Side-chain swaps in a nanobody designed against Pcc1

The starting design is a 126-residue nanobody modelled against the archaeal transcription factor Pcc1. Its CDR3 loop runs along a target strand and reaches onto a neighbouring helix, while CDR2 covers the strand's end. All structures and outcomes here are computed predictions, not measurements.

Target sequence: MAQVTISIEFSTEPDKASSLLNSLKPETDSIKSKRSKASIEKRGGEVSVKLEADDITAARAAANTVIRLLNVSMATMEVLENV

Starting nanobody: QVQLVESGGGLVQAGDSLRLSCAASGRALNAKAMAWFRQAPGKEREFVAAIFWISGRTYYADSVRGRFTISKDNAKNTVNLRMNSLKSEDTAIYYCAAGRFLVRIGNHYGLVDAYWGQGTQVTVSS

Backbone model:
Amino acid sequence: MAQVTISIEFSTEPDKASSLLNSLKPETDSIKSKRSKASIEKRGGEVSVKLEADDITAARAAANTVIRLLNVSMATMEVLENV
Amino acid sequence: QVQLVESGGGLVQAGDSLRLSCAASGRALNAKAMAWFRQAPGKEREFVAAIFWISGRTYYADSVRGRFTISKDNAKNTVNLRMNSLKSEDTAIYYCAAGRFLVRIGNHYGLVDAYWGQGTQVTVSS
Repeated sequence: MAQVTISIEFSTEPDKASSLLNSLKPETDSIKSKRSKASIEKRGGEVSVKLEADDITAARAAANTVIRLLNVSMATMEVLENV
Repeated sequence: QVQLVESGGGLVQAGDSLRLSCAASGRALNAKAMAWFRQAPGKEREFVAAIFWISGRTYYADSVRGRFTISKDNAKNTVNLRMNSLKSEDTAIYYCAAGRFLVRIGNHYGLVDAYWGQGTQVTVSS
């Protein structure tokens, strides 16, 4: 069985990292399928999303989904900070 | 517009040290991470090192770990690559990049939504 592991890493302020993890964890948990799964965790302001997939096609699809979710969540937080 | 400007490349001998700098401006200032990549003739561009602006956390390719050091100056919006114990295998065009997320697959790294500089040549003679 071939397994592909992808790590998506970024750093932000610790309170923002907590907010991101809380908003994203249900979404990353929903990625669980026959072909892939994802987990998100943080250490202070360091956020890491780990993806495991059966092959590179599944891994790429899951990674694109996570990157899109991260971009949306970060943009939303930036707007709310200006309120 | 030029948003990333590399400097510090040149010709050196094996065993020498060299320091590259990259100045960020414009939209590149929105990036969360800065990185160096390099491309030798006939080879694919490869990751060298990365640093996150907020935390200062660093990542290195195995081929340069212990020899190269990435560092940042937040006030000047610059990132530096100090290259020690240079080898002929380090000969390449070195590109500065700025992005949001660092993606790792095995030993390969990439930046998401990256801006790229024009590159600076480093040549290491035997």

Numbering is sequential along each chain, not by an antibody scheme. The binder's Leu102 and Arg104 form backbone hydrogen bonds with the target's Glu9 and Ser7. Binder Phe101 lies between strand and helix, touching target Ile8, Phe10, Ile67, Leu70, Asn71 and Met74.

What does Tyr59→Gly do in CDR2? It is predicted to be neutral, so the starting design remains the current lead. Tyrosine rests against the target's Glu9, whereas glycine makes no lasting contact. The binder's Arg57 gains a salt bridge to that glutamate, which may offset the missing ring.

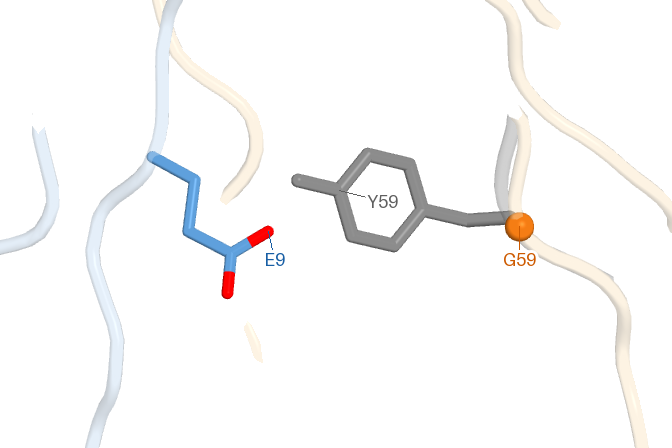
Tyr59→Gly beside target Glu9, with the old side chain gray, the new one orange and target residues blue. Each close-up shows one of several predicted models, with close polar atoms joined by dashes; the text follows the consensus of the predictions, so the two can differ.

How does Tyr59→Leu/Phe101→Asn fare? This variant ranks far worse and cannot be placed reliably on the target. Putting a small polar amide where Phe101 meets a largely hydrophobic patch is a plausible cause, although Tyr59, which touches target Glu9, changes too.

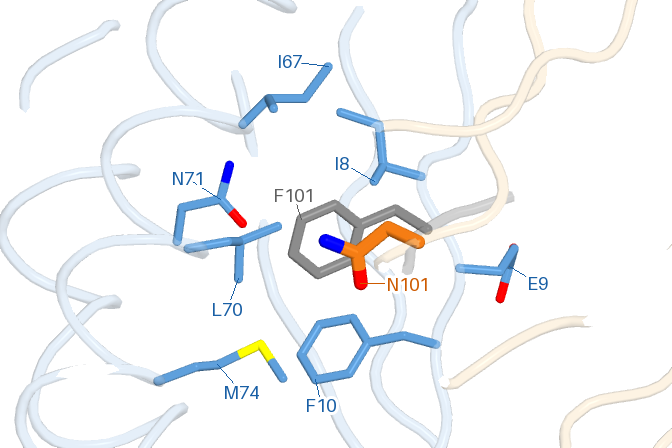
Phe101→Asn, laid onto the earlier pose, with target Ile8, Glu9, Phe10, Ile67, Leu70, Asn71 and Met74.

What about Arg100→Asn in CDR3? The swap is predicted to stabilize the complex, and the variant becomes the current lead. Arginine hydrogen-bonds to target Asn71 and leans on Met74, while asparagine only grazes Glu9 and Phe10. Binder Lys32 now reaches target Phe10, and Phe101 loses touch with target Ile8. Removing a long, charged side chain may give its neighbours room to settle, outweighing the lost hydrogen bond.

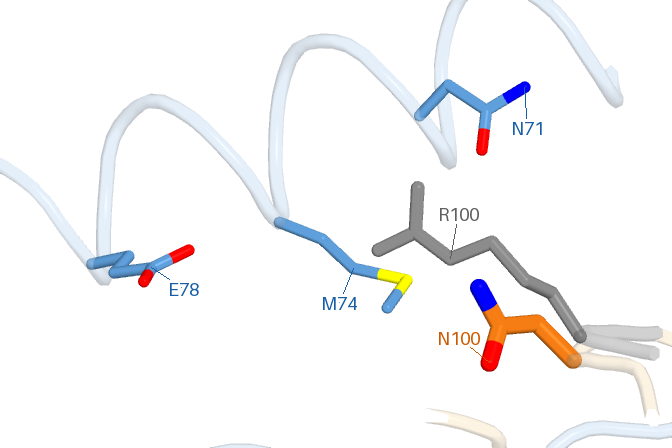
Arg100→Asn with target Asn71, Met74 and Glu78.

Does Lys32→Ser in CDR1 matter? It ranks about the same and is not kept. Lysine's contact with target Phe10 gives way to a hydrogen bond from serine to the backbone of target Ser11. Among other shifts, binder Ser55 loses a hydrogen bond to that residue, so gains and losses may cancel.

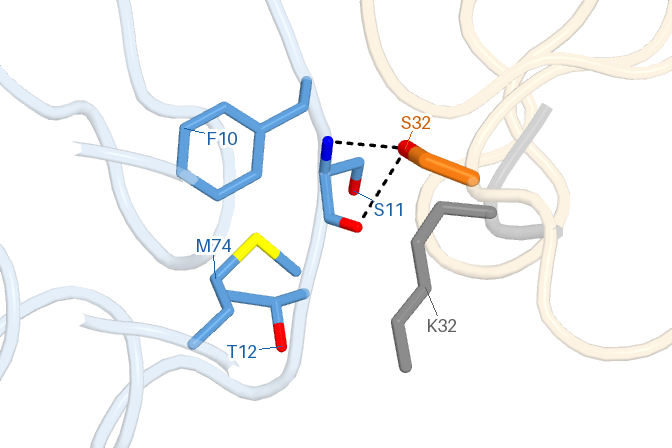
Lys32→Ser with target Phe10, Ser11, Thr12 and Met74.

What follows from Asn100→Leu? It is predicted to be strongly deleterious, so Asn100 stays. Like asparagine, leucine hardly meets the target, skimming Phe10 and Asn71, while binder Lys32 shifts from target Phe10 to Met74. These small changes do not explain so large an effect; the loop may simply prefer a polar residue here.

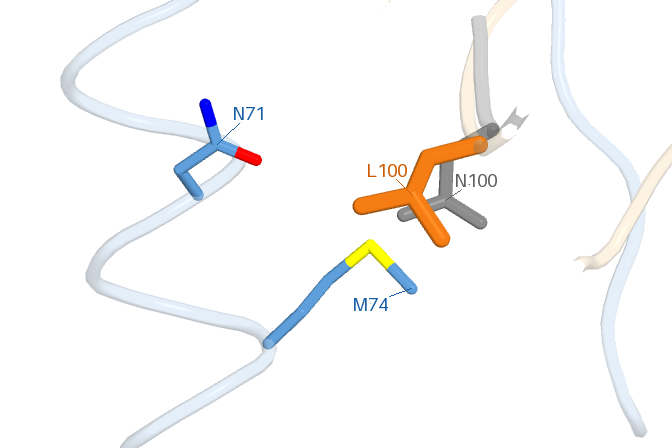
Asn100→Leu near target Asn71 and Met74.

How do Phe52→Leu/Ile105→Val act together? The pair is predicted to be beneficial, and both swaps enter the current lead. In CDR2, leucine keeps phenylalanine's contacts with target Phe10 and Ser11 but leaves Glu9. In CDR3, valine meets target Ile6 as isoleucine does. Binder Ile54 gains a backbone hydrogen bond to target Ser11, while Ser55 loses a hydrogen bond there. A smaller residue at 52 may let CDR2 sit closer, but neither swap is tested alone.

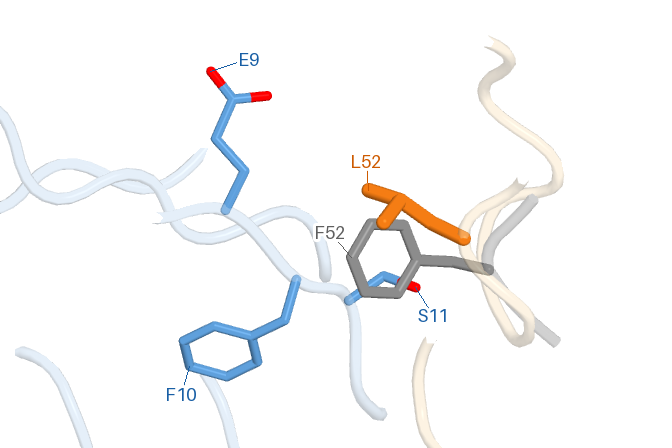
Phe52→Leu with target Glu9, Phe10 and Ser11.

Where does Leu52→Ile/Phe101→Tyr rank? It ranks worse and is dropped. Isoleucine touches the same target residues as leucine, yet binder Ile54 and Ser55 lose their backbone hydrogen bonds to target Ser11. Tyrosine adds a hydrogen bond to target Asn71 but gives up Ile67 and Met74. Either isoleucine's branching near the backbone or a hydroxyl in the hydrophobic patch could be responsible.

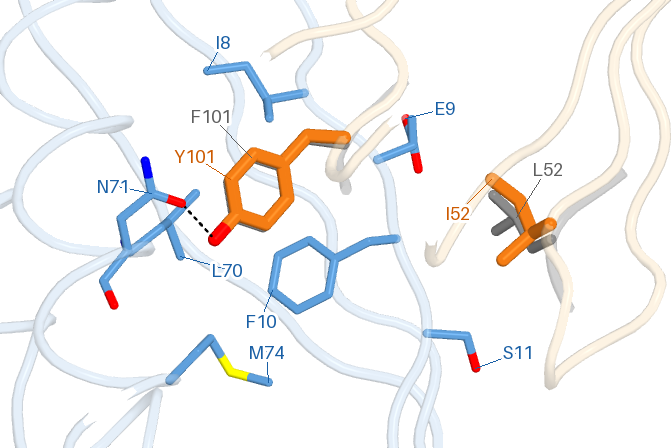
Leu52→Ile/Phe101→Tyr with target Ile8, Glu9, Phe10, Ser11, Leu70, Asn71 and Met74.

What is the effect of Ser55→Asn/Arg104→Gly? It is predicted to destabilize the complex greatly. Serine's hydrogen bonds to target Ser11 and Glu46 vanish, leaving asparagine merely resting on Ser11. Glycine keeps the backbone pairing with target Ser7 but loses arginine's other contacts there, and its flexibility may loosen the paired stretch. Both swaps could contribute, and neither is kept.

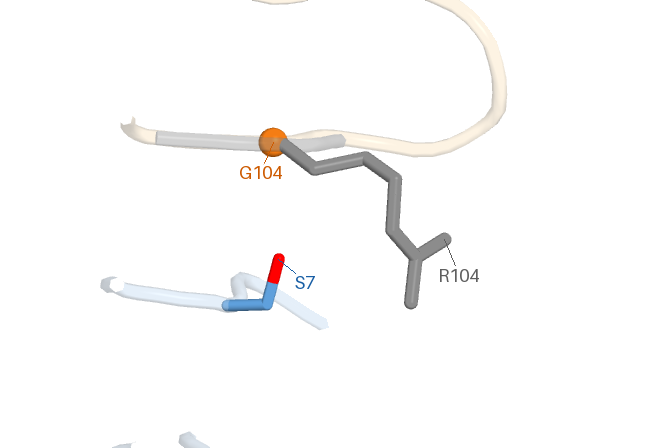
Arg104→Gly beside target Ser7.

And Leu102→Asn? This swap is predicted to be deleterious, and leucine stays. The backbone hydrogen bond to target Glu9 survives. Elsewhere, binder Arg57 loses a salt bridge to that glutamate and Asn100 gains a hydrogen bond to target Asn71. The contacts give no clear explanation, though asparagine's low preference for strands may play a part.

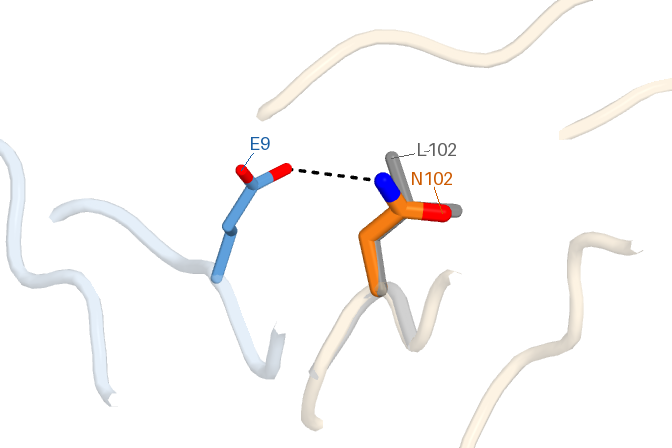
Leu102→Asn beside target Glu9.

What happens with Phe101→His/Leu102→Phe? The variant ranks far worse, with no dependable binding arrangement from which to read contacts. Histidine is more polar than phenylalanine and may suit the target's hydrophobic patch poorly, but this variant alone cannot separate that from the swap opposite target Glu9.

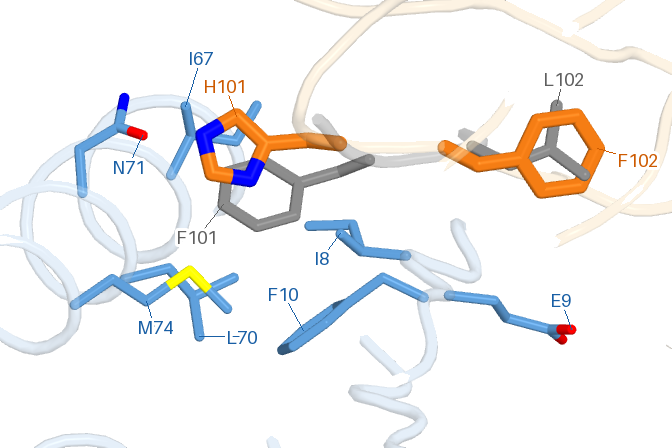
Phe101→His/Leu102→Phe, overlaid on the earlier pose, with target Ile8, Glu9, Phe10, Ile67, Leu70, Asn71 and Met74.

How does Lys32→Arg/Gly106→Asn compare? It is predicted to stabilize the complex and becomes the current lead. Arginine keeps lysine's contact with target Met74 and adds Phe10, though binder Phe101 no longer reaches that methionine. Where glycine only brushes target Thr5, asparagine pairs with it backbone to backbone and makes further hydrogen bonds to its backbone and side chain. The longer strand pairing and arginine's broader contact may both help.

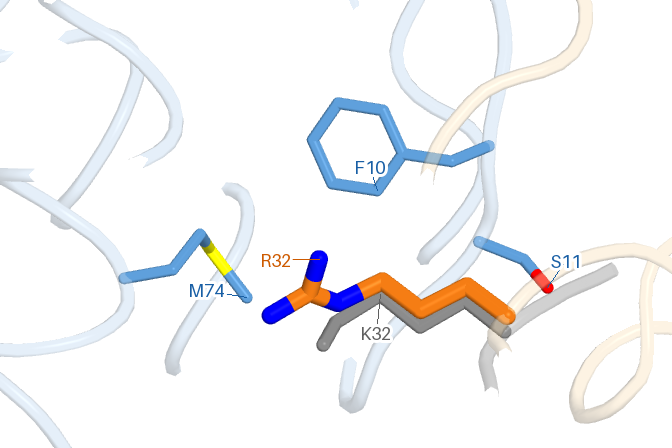
Lys32→Arg with target Phe10, Ser11 and Met74.

What does Leu52→His bring? It is predicted to be highly deleterious, so Leu52 remains. Histidine touches target Glu9 as well as Phe10 and Ser11, but binder Ile54 loses its backbone hydrogen bond to target Ser11. That bond is also absent with phenylalanine or isoleucine at 52, suggesting that leucine's shape helps seat CDR2.

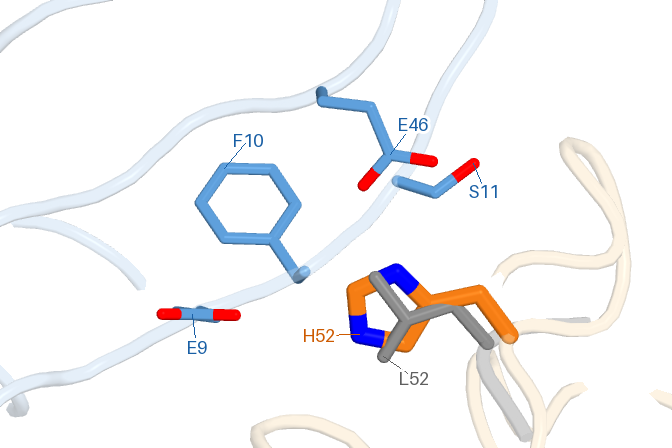
Leu52→His with target Glu9, Phe10, Ser11 and Glu46.

What comes of Ile54→Thr/Leu102→Gln? The pair is predicted to be neutral, leaving the current lead unchanged. Threonine reproduces isoleucine's contacts with target Ser11 and Thr12, and glutamine preserves the pairing with target Glu9. Both positions hydrogen-bond through backbone, which may explain why these particular polar replacements are tolerated.

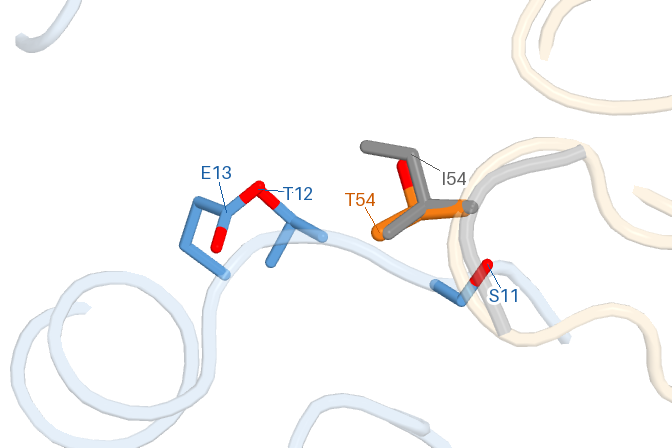
Ile54→Thr with target Ser11, Thr12 and Glu13.

Does Val103→Ile matter? It ranks better and is carried into the current lead. Valine touches target Ile8, whereas isoleucine, one carbon larger, spans Ile6 and Ile8. Fuller coverage of the strand's hydrophobic face probably accounts for the gain, which comes even though binder Arg57 loses its salt bridge to target Glu9.

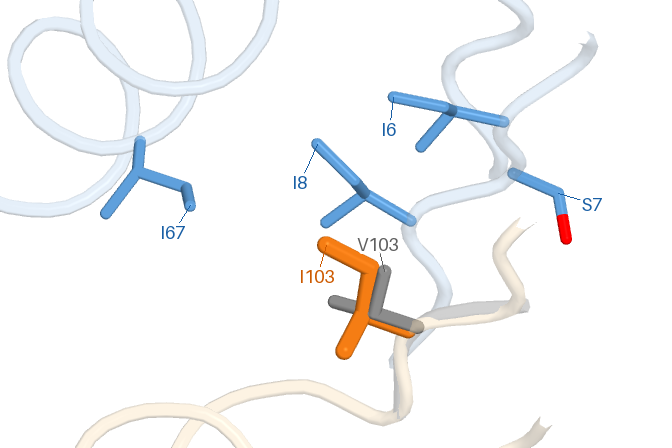
Val103→Ile with target Ile6, Ser7, Ile8 and Ile67.

What about Leu102→Phe alone? It ranks level with the current lead and is not adopted. Either residue engages target Glu9 through the same backbone hydrogen bond. This tolerance points to histidine as the likelier problem in the earlier Phe101→His/Leu102→Phe variant.

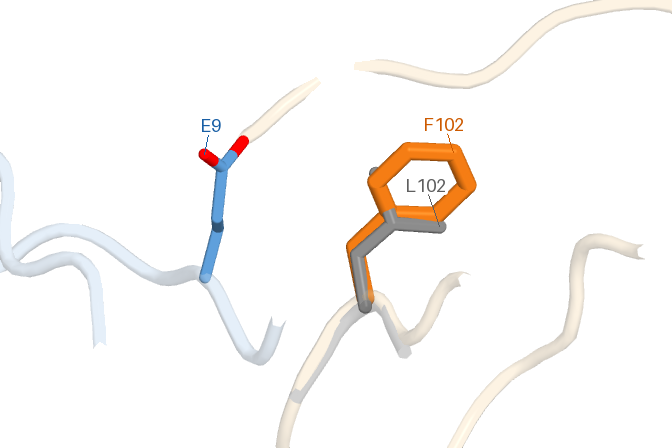
Leu102→Phe beside target Glu9.

How does Phe101→Leu fare? It is predicted to destabilize the complex, so phenylalanine stays. Leucine still meets target Ile8, Phe10 and Leu70, and trades Asn71 for Ile67. Hydrophobicity alone seems insufficient, and a broad, flat ring may fill the space between strand and helix better.

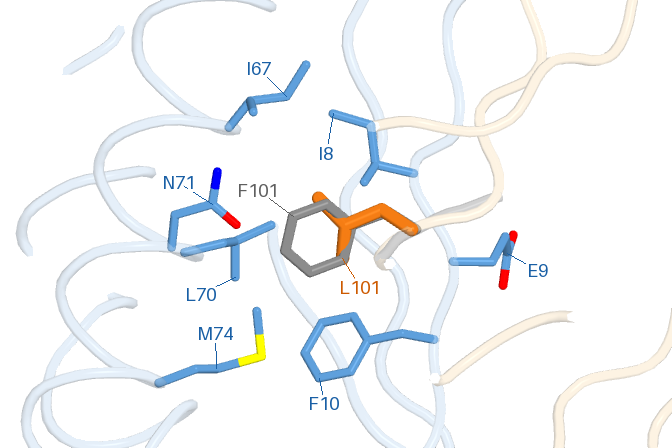
Phe101→Leu with target Ile8, Glu9, Phe10, Ile67, Leu70, Asn71 and Met74.

Where does Asn100→Leu/Asn106→Val land? It ranks far worse and is discarded. Position 100 only skims target Phe10 and Asn71 with either residue, but valine forfeits all of Asn106's hydrogen bonds to target Thr5. Binder Arg57 regains its salt bridge to target Glu9 without rescuing the variant. Because Asn100→Leu is already very costly alone, the share due to valine is uncertain.

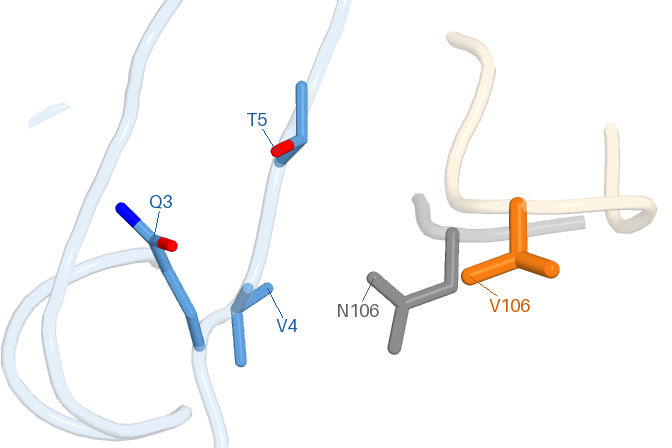
Asn106→Val with target Gln3, Val4 and Thr5.

What results from Leu52→His/Phe101→Pro? It is predicted to destabilize the complex severely, and the current lead stands. Histidine gains hydrogen bonds to target Glu46 and the Glu9 backbone, but binder Ile54 again loses its bond to target Ser11. Proline retains target Ile8 and Phe10 while letting go of the helix, and binder Arg32 moves from target Phe10 and Met74 to Ser11 and Glu13. The new polar contacts apparently cannot replace what is lost, although histidine alone already carries a large penalty.

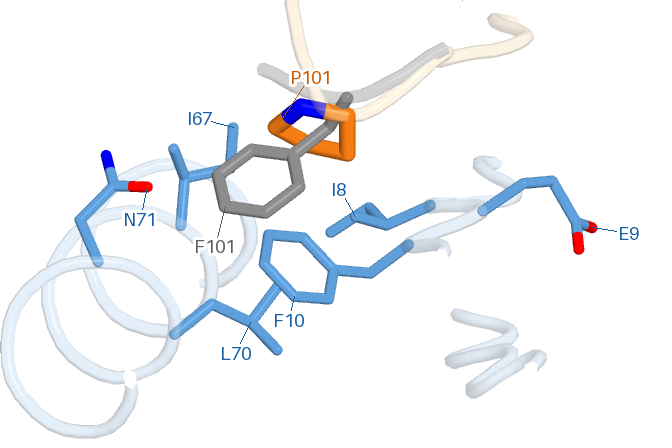
Phe101→Pro with target Ile8, Glu9, Phe10, Ile67, Leu70 and Asn71.

Which design ranks best overall? It carries Lys32→Arg/Phe52→Leu/Arg100→Asn/Val103→Ile/Ile105→Val/Gly106→Asn. It ranks far better than the start, and its interface is predicted with confidence.

Final nanobody: QVQLVESGGGLVQAGDSLRLSCAASGRALNARAMAWFRQAPGKEREFVAAILWISGRTYYADSVRGRFTISKDNAKNTVNLRMNSLKSEDTAIYYCAAGNFLIRVNNHYGLVDAYWGQGTQVTVSS

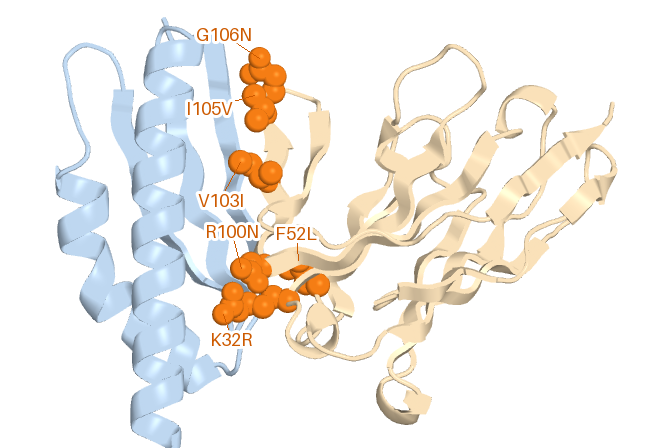
The final complex, with the target pale blue, the binder pale orange and side chains that differ from the start as orange spheres.

What does Pcc1 want from a binder? The predictions favor a CDR3 that pairs with the target strand, joining binder Leu102, Arg104 and Asn106 to the backbone of target Glu9, Ser7 and Thr5. They favor phenylalanine at 101 between strand and helix, isoleucine at 103 over target Ile6 and Ile8, and a small, polar asparagine at 100. Binder Val105 and Val112 add hydrophobic contact with target Ile6 and Ile67. Outside CDR3, the preferred design sets Leu52 and Arg32 against target Phe10, though each arrives with a partner swap, and Ser55 hydrogen-bonds to target Ser11 and Glu46.

Binder positions 32, 54 and 59 allow some variation, and 102 accepts phenylalanine or glutamine but fares worse with asparagine. The predictions disfavor replacing Phe101, placing histidine at 52 or leucine at 100, and giving up Ser55 and Arg104 together. Across these variants, hydrophobic fit and intact backbone hydrogen bonds appear to count for more than an extra side-chain hydrogen bond or salt bridge.